Substitutions in a nanobody against a DUF4258 domain-containing protein

The surface that the nanobody covered on its target, a DUF4258 domain-containing protein, was made up of loops, a short stretch of helix and neighboring strands. It presented a mixture of aromatic, aliphatic and charged side chains. All structures and binding effects described here were computed, and none was measured.

Target sequence: MAAAYARGRKGILYATTLAKVTFTRVEIRASARKHGISDEAMLHAYRNALRYVELEYNGEVQLLVIGTDQTGRLIELVIPADQPPRIIHADELRQKFYSYLR

Starting nanobody: QVQLQESGGGLVQPGGSLTLSCAASGYNNRILNMGWFRQAPGKENEGVAAIDIITGYTTYADSVKGRFTISRDNAKDTVYLRMNSLKPEDTAIYYCASESYNRRTEELQEYWGQGTQVTVSS

Predicted starting complex, target first:
């Protein structure tokens, strides 16, 4: 916090206390934990994503996010489109999705 | 370090339109969110609109809903604020801001542009 704001605008702290609009944070839903991917690994993959792929499932658009955990393991995340960001699925990247990395 | 360059401000009559642009660049940073904030003379800084760069999810202040649209062009690392039906109370300096993940320090950091003036007056 202090280090980030030492270089930034003093208004950041001021705006975050008064603004009705703030940056959203991704939520991890219980369903995302079913395959044993830790919250930390999910967040690392989200923040260090290699690919974002829009997929349609049952008429709904979902975002497939492919990234890595801190050890370099490939992780898939599923985030529903057009909703507050929430991770509803996480697992090791399934082989059927490897072609998206080309 | 993220650098933000705003453009598109100016003088416009009430009911008019403007589009602001904010181009982002940075090394070792992943931009997660971008948004527009404004400060009118004698008023506090307020959030206007924000977009999650990864998912495209958008949020708006109640005072601008239906009139302003935030959008992104990820190929250009640029966000836009299309402002329609402008009112005198929209007069302010508009700042682009980002929330970015610094891969080196593993910290979330906020960066701000220098601002662009929008004046709505007869």
């Amino acid at each position: 916090m202090a280090a980030a704001y030492a270089r930034g605008r003093k208004g950041i702290l001021y705006a975050t206390t008064l603004a009705k609009v703030t940056f959203t944070r991704v939520e991890i839903r219980a369903s995302a934990r079913k395959h044993g991917i830790s919250d930390e690994a999910m967040l690392h993959a989200y923040r260090n994503a290699l690919r974002y792929v829009e997929l349609e499932y049952n008429g709904e658009v979902q975002l497939l996010v492919i990234g890595t955990d801190q050890t370099g393991r490939l992780i898939e995340l599923v985030i529903p489109a057009d909703q507050p960001p929430r991770i509803i699925h996480a697992d090791e990247l399934r082989q059927k999705f490897y072609s998206y990395l080309r | 370090q993220v650098q933000l360059q705003e453009s598109g401000g100016g003088l416009v009559q009430p009911g008019g339109s403007l589009t602001l642009s904010c181009a982002a660049s940075g090394y070792n940073n992943r931009i997660l969110n971008m948004g527009w904030f404004r400060q009118a003379p004698g008023k506090e800084n307020e959030g206007v609109a924000a977009i999650d760069i990864i998912t495209g999810y958008t949020t708006y202040a109640d005072s601008v809903k239906g009139r302003f649209t935030i959008s992104r062009d990820n190929a250009k690392d640029t966000v836009y604020l299309r402002m329609n039906s402008l009112k005198p109370e929209d007069t302010a300096i508009y700042y682009c801001a980002s929330e970015s993940y610094n891969r080196r320090t593993e910290e979330l950091q906020e960066y701000w542009g220098q601002g662009t003036q929008v004046t709505v007056s007869s």

In the starting model, target Phe23 lay in a loop against binder Asn33, Phe37, Ala50 and Glu99. The binder's CDR2 loop covered target Tyr46, Tyr52 and the loop around Pro85, while CDR1 and CDR3 met at the target's helical Arg47.

The first step was L108E, in CDR3, where leucine had rested against target Arg47. The modelled interface improved, and this became the working design. Glu108 formed a salt bridge with that arginine, suggesting that a complementary charge suited it better than nonpolar contact alone. The binder also shifted, gaining hydrogen bonds from its Asn33 and Asp52 to target Thr24, and between the backbones of its Thr55 and target Asp82. Binder Tyr57 lost contact with target Pro85.

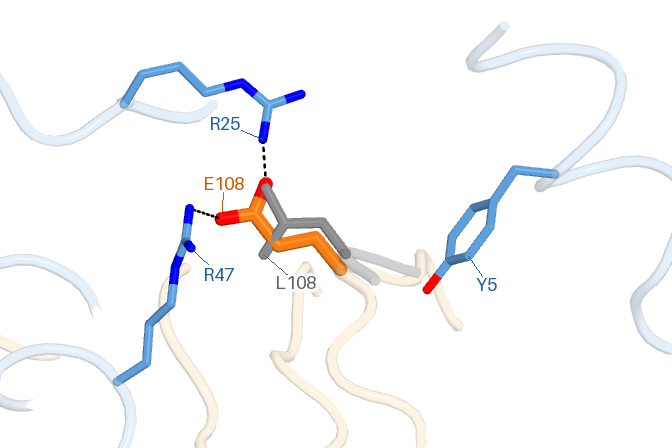
L108E is shown with target Tyr5, Arg25 and Arg47, with the old side chain gray, the new one orange and the target residues blue. In every panel, a dashed line is a polar contact in that particular model; the text goes by what most predictions agree on, which may be fewer bonds.

N28G removed a CDR1 side chain that had no consistent contact with the target. Predicted binding was about the same, and the substitution was not kept. The pose moved, but glycine found no partner either, as might be expected outside the interface.

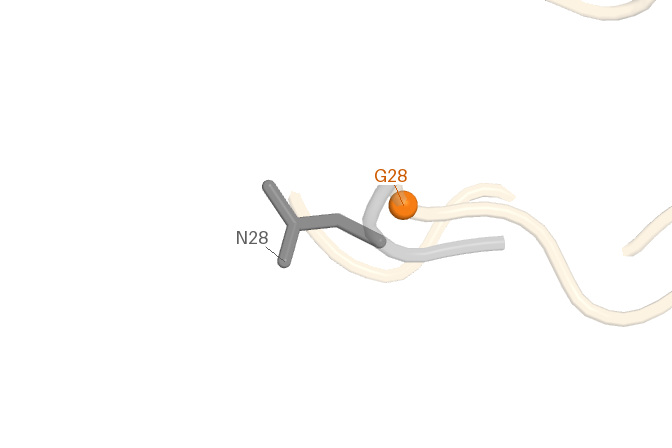
N28G is shown with no target residue near enough to be drawn.

In CDR2, I54L altered a residue lying against target Tyr46 and Tyr52. The variant was predicted to bind more weakly and was set aside. Leucine kept those contacts and reached target Val65, and binder Asp52 gained a hydrogen bond to target Tyr46. However, hydrogen bonds were lost from binder Arg30 to target Tyr52 and from binder Asn33 and Asp52 to target Thr24. The differently branched side chain may have fitted less well.

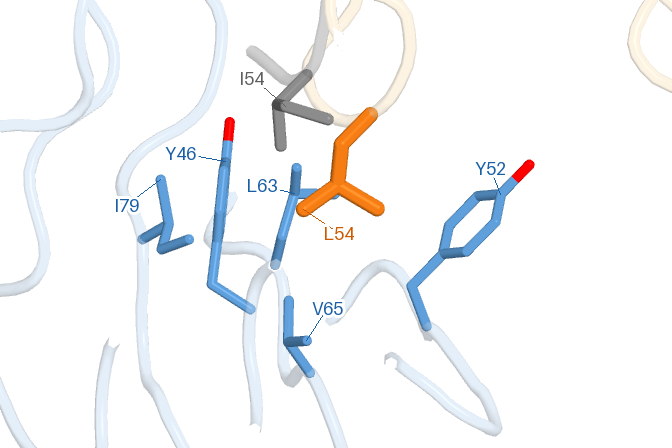
I54L is shown among target Tyr46, Tyr52, Leu63, Val65 and Ile79.

M34L replaced a CDR1 methionine that only grazed target Phe23. This was computed to be strongly unfavorable. Leucine made equally little contact, and binder Asn33 lost a hydrogen bond to target Thr24. The contacts hardly explained so large an effect, although methionine may have supported the loop from within.

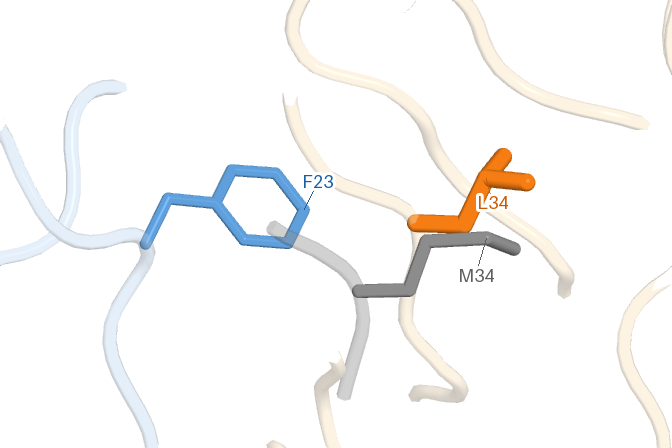
M34L is shown beside target Phe23.

Next, G35N added a side chain to a CDR1 glycine that was also in marginal contact with target Phe23. The modelled interface deteriorated sharply, and the binder could no longer be placed reliably. There may have been no room for asparagine beside the ring.

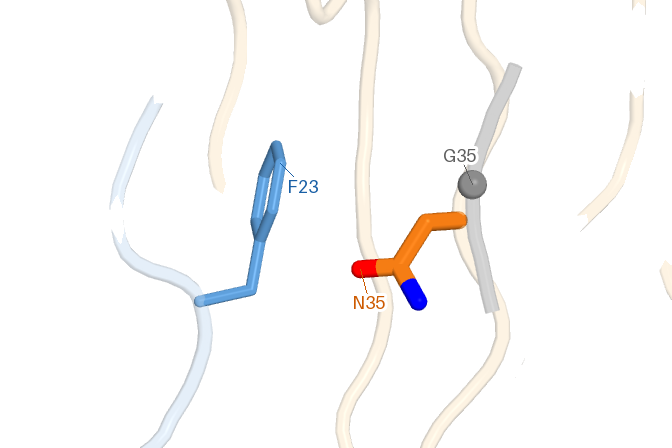
G35N is shown near target Phe23.

A50G took away the CDR2 methyl group that touched target Phe23. It was expected to hurt binding badly, and no dependable pose emerged. Glycine may have left a gap against the ring or made the binder's backbone too flexible.

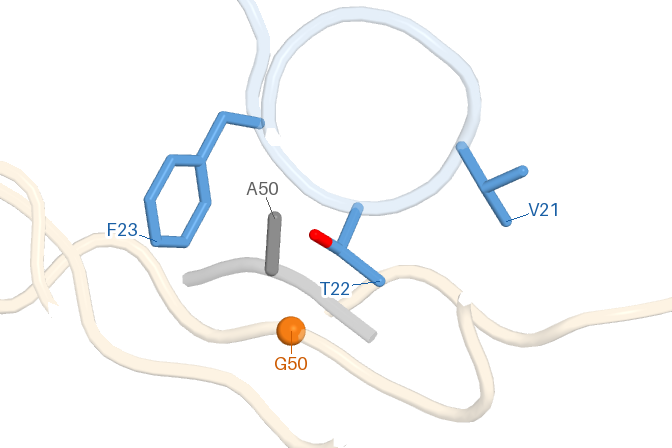
A50G is shown with target Val21, Thr22 and Phe23.

Y101Q exchanged the CDR3 tyrosine lying against target Arg47 for glutamine. Binding was predicted to be much weaker, and the geometry of the complex became uncertain. An aromatic ring offers arginine a broad face for stacking and cation–π attraction, which an amide probably could not replace.

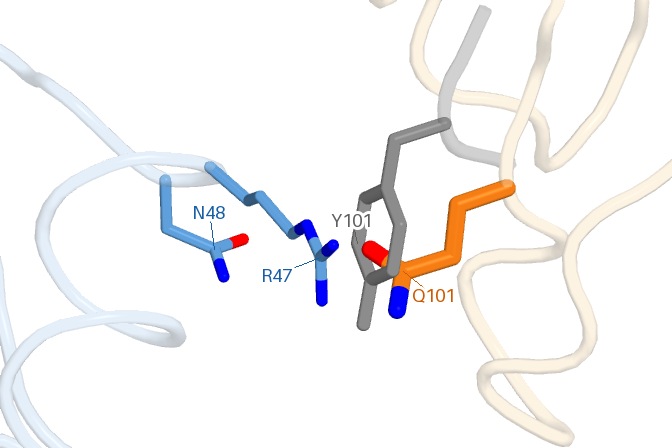
Y101Q is shown with target Arg47 and Asn48.

G56Y+Y101R changed both a CDR2 glycine that brushed target Asp82 and the tyrosine against target Arg47. The pair was computed to be highly unfavorable and gave no trustworthy pose. Crowding in CDR2 and repulsion between arginines were both plausible, but the step could not separate them.

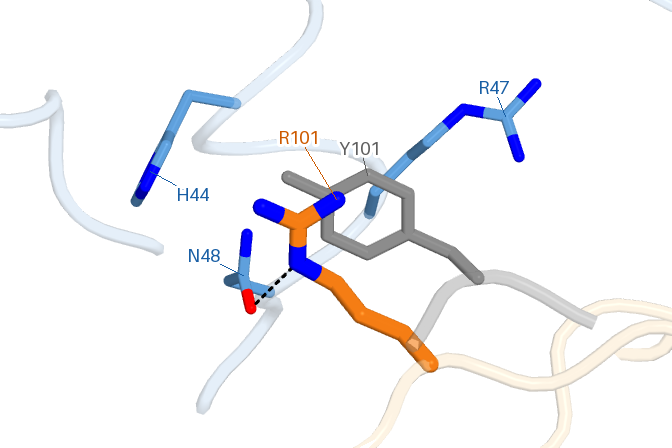
Y101R is shown with target His44, Arg47 and Asn48.

R30I replaced a CDR1 arginine that lay against target Tyr52 and hydrogen-bonded both to it and to the backbone of target Ala49. The modelled interface deteriorated greatly, leaving no clear binding arrangement. An isoleucine side chain cannot make those bonds, and apparently nothing in this design compensated.

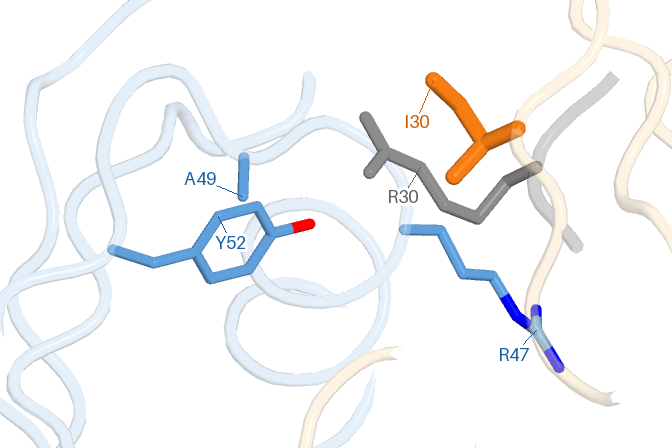
R30I is shown with target Arg47, Ala49 and Tyr52.

Y101N put a short amide in place of the binder's ring on target Arg47. This variant was predicted to bind far more weakly, and its placement was unresolved. Together with the glutamine result, it suggested that the aromatic surface mattered.

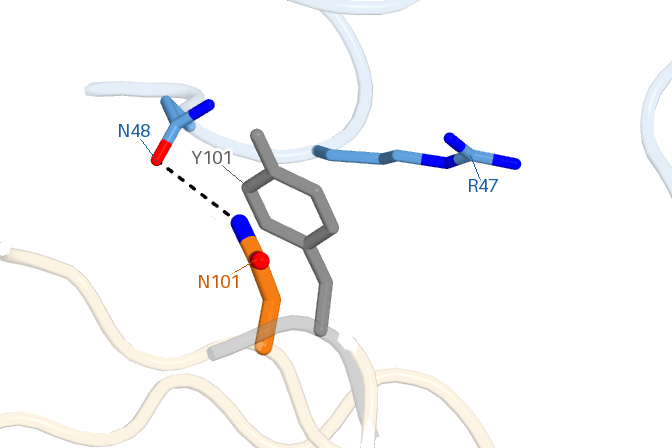
Y101N is shown beside target Arg47 and Asn48.

Y57L changed the CDR2 tyrosine spanning target Thr24, Asp82, Gln83 and Pro84. It was expected to hurt considerably, and the model settled on no convincing pose. Leucine was perhaps too short and too branched to lie along this largely polar loop surface.

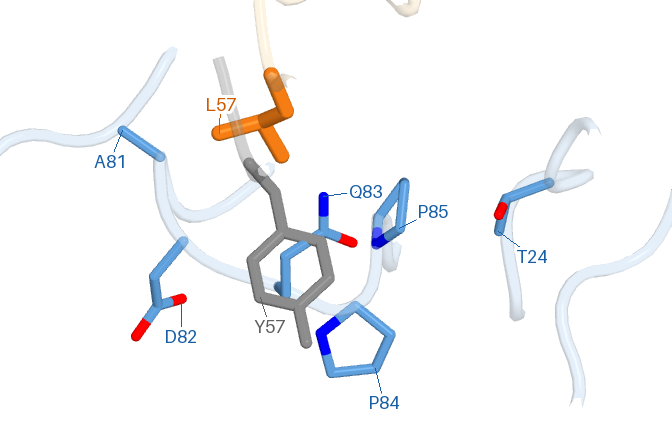
Y57L is shown with target Thr24 and the loop from Ala81 to Pro85.

N33Q lengthened a CDR1 residue that touched target Phe23 and hydrogen-bonded to both the backbone and side chain of target Thr24. The substitution was computed to be very unfavorable, so the working design still carried only L108E. Glutamine touched both residues but kept only the backbone bond. The pose shifted, and target Thr24 also lost its hydrogen bond with binder Asp52 and its contact with binder Tyr57. The extra methylene seemed to disrupt the polar network in this setting.

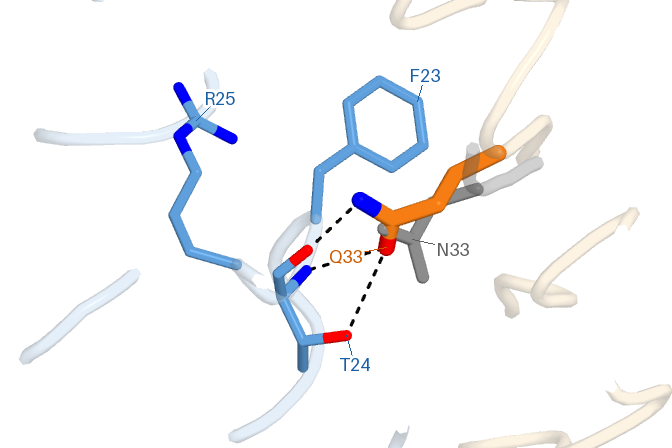
N33Q is shown with target Phe23, Thr24 and Arg25.

E99L replaced a CDR3 glutamate that contacted target Phe23 and formed a salt bridge with target Arg25. The variant was predicted to bind more tightly and became the working design. Leucine lay against both residues. A nonpolar neighbor for the phenyl ring was probably worth more than the salt bridge, since partly burying a carboxylate costs it favorable interactions with water.

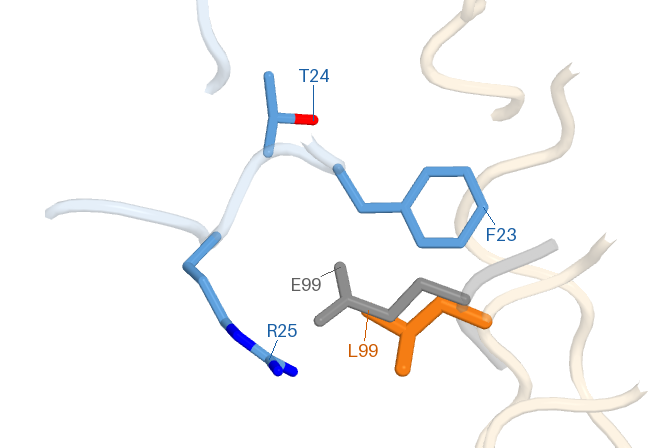
E99L is shown with target Phe23, Thr24 and Arg25.

I54L was then tried in this background, where the binder's isoleucine still met target Tyr46 and Tyr52. The modelled interface deteriorated. Leucine retained both tyrosines as partners and this time reached target Leu63. An added contact had again brought no benefit, which pointed to side-chain shape, though the contacts alone did not explain the result.

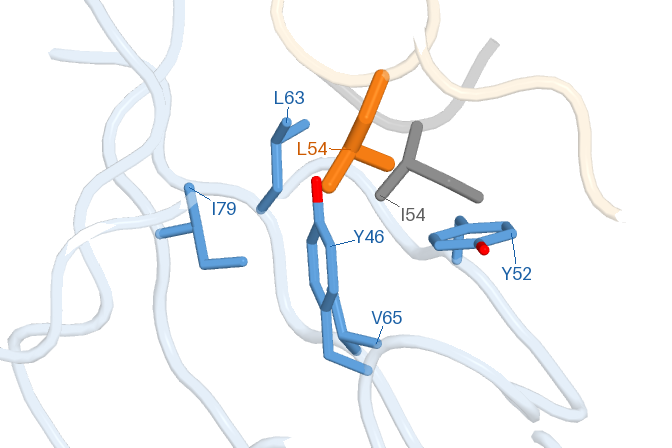
I54L is shown with target Tyr46, Tyr52, Leu63, Val65 and Ile79.

R30V substituted valine for the CDR1 arginine bonded to target Ala49 and Tyr52. Computed binding was essentially unchanged, and arginine stayed. Valine only skimmed target Arg47, but the binder moved and its Arg103 gained hydrogen bonds to target Asn48 and the backbone of target Arg47. These may have offset the loss. Because R30I had been tried before E99L, the contrast could not be assigned to the side chains alone.

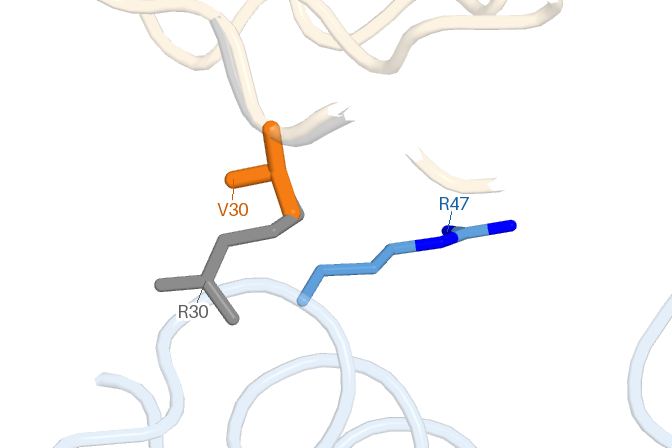
R30V is shown near target Arg47, with the old binder superimposed on the new pose.

N33Q+D52V changed two binder residues that hydrogen-bonded to target Thr24, with Asn33 also touching target Phe23 and Asp52, in CDR2, touching target Pro85. The pair was computed to be favorable and joined the working design. Gln33 kept the ring contact and the backbone bond, and Val52 stayed against the proline. Binder Leu32, Ile54 and Thr55 gained contacts with target Tyr46, Leu63 and Ala81, respectively, while Thr55 gave up its hydrogen bonds to the target backbone at Asp82 and Gln83 and its contact with target Pro85. Glutamine may have been easier to accommodate once its neighbor no longer needed a polar partner. However, D52V was never tried alone, and E99L had arrived since N33Q was first tested, so neither substitution could take the credit.

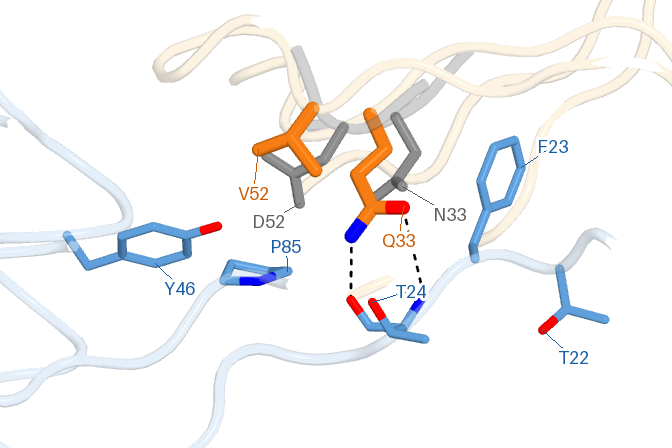
N33Q+D52V is shown with target Thr22, Phe23, Thr24, Tyr46 and Pro85.

L99E restored glutamate where the binder's leucine lay against target Phe23 and Arg25. Binding was predicted to be much weaker, and leucine was retained. Glutamate touched the ring without recovering its salt bridge. The pose shifted, and the losses included the hydrogen bond from binder Arg30 to target Tyr52. This supported the inference that the position suited a nonpolar residue.

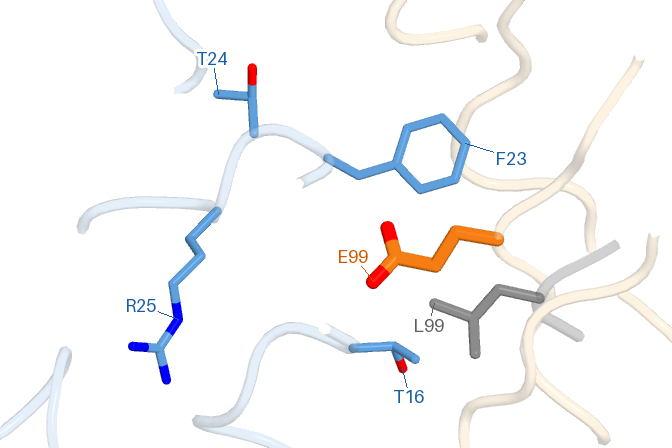
L99E is shown with target Thr16, Phe23, Thr24 and Arg25.

Y57N shortened the CDR2 side chain that now covered target Asp82, Gln83 and Pro84. It was expected to hurt and was not kept. Asparagine reached only Gln83, so reduced coverage of the target loop was the likely cause.

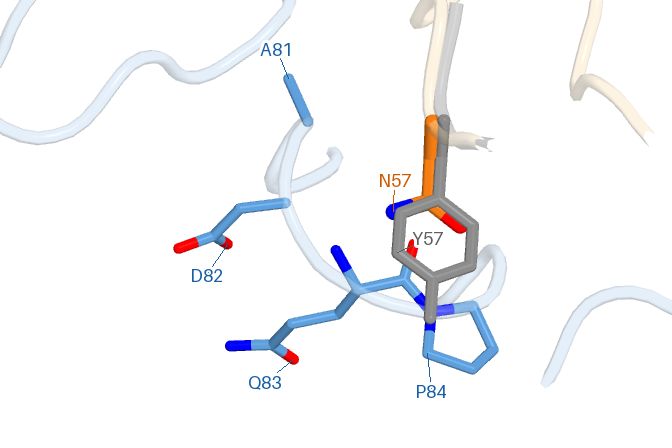
Y57N is shown with target Ala81, Asp82, Gln83 and Pro84.

Y57M put a long, flexible side chain in place of the same tyrosine on target Asp82, Gln83 and Pro84. The modelled interface deteriorated, and tyrosine remained. Methionine touched the same residues, suggesting that a flat, rigid ring offered something beyond reach alone.

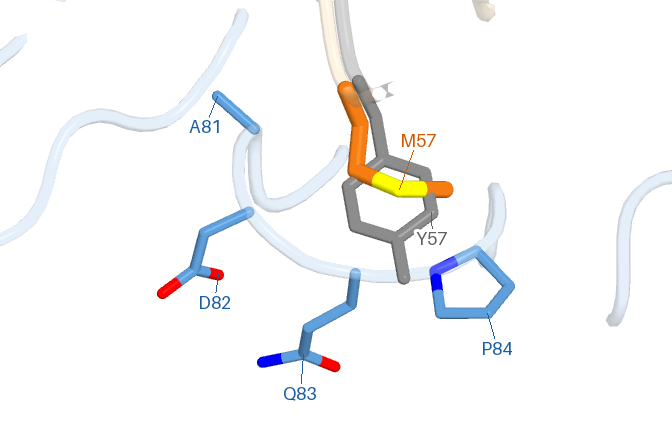
Y57M is shown with target Ala81, Asp82, Gln83 and Pro84.

The best design overall carried N33Q+D52V+E99L+L108E. It was predicted to bind much more tightly than the starting nanobody, and its interface was modelled with confidence.

Final nanobody: QVQLQESGGGLVQPGGSLTLSCAASGYNNRILQMGWFRQAPGKENEGVAAIVIITGYTTYADSVKGRFTISRDNAKDTVYLRMNSLKPEDTAIYYCASLSYNRRTEEEQEYWGQGTQVTVSS

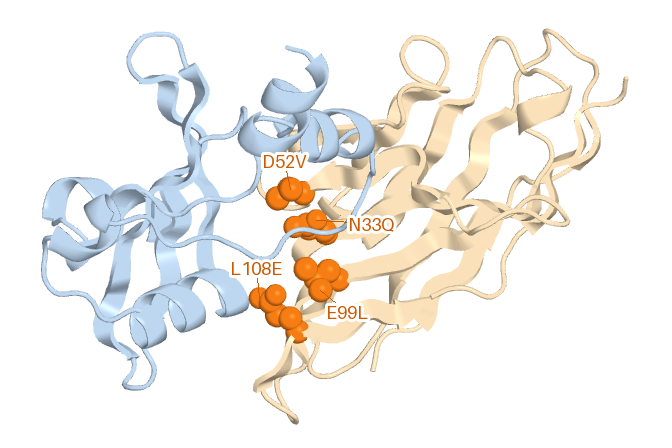
The whole final complex is shown with the target pale blue, the binder pale orange and the side chains that differ from the start as orange spheres.

The predictions favored a binder that surrounded target Phe23 with nonpolar side chains, here Phe37, Ala50, Ala97 and Leu99, with binder Met34 and Gly35 left intact. At target Arg47 they favored an aromatic ring and an acid, supplied by binder Tyr101 and Glu108, the latter also pairing with target Arg25 in the final model. In CDR2, Ile54 suited the hydrophobic patch of target Tyr46, Tyr52 and Leu63, and Tyr57 suited the target loop from Asp82 to Pro84. An amide at binder position 33 held the backbone of target Thr24, with glutamine favored only alongside binder Val52 and Leu99. Binder Arg30 supplied hydrogen bonds that seemed dispensable only when others replaced them. The predictions argued against glutamate at binder position 99, leucine at 34 or 54, added bulk at 35, glycine at 50, and loss of the ring at 57 or 101.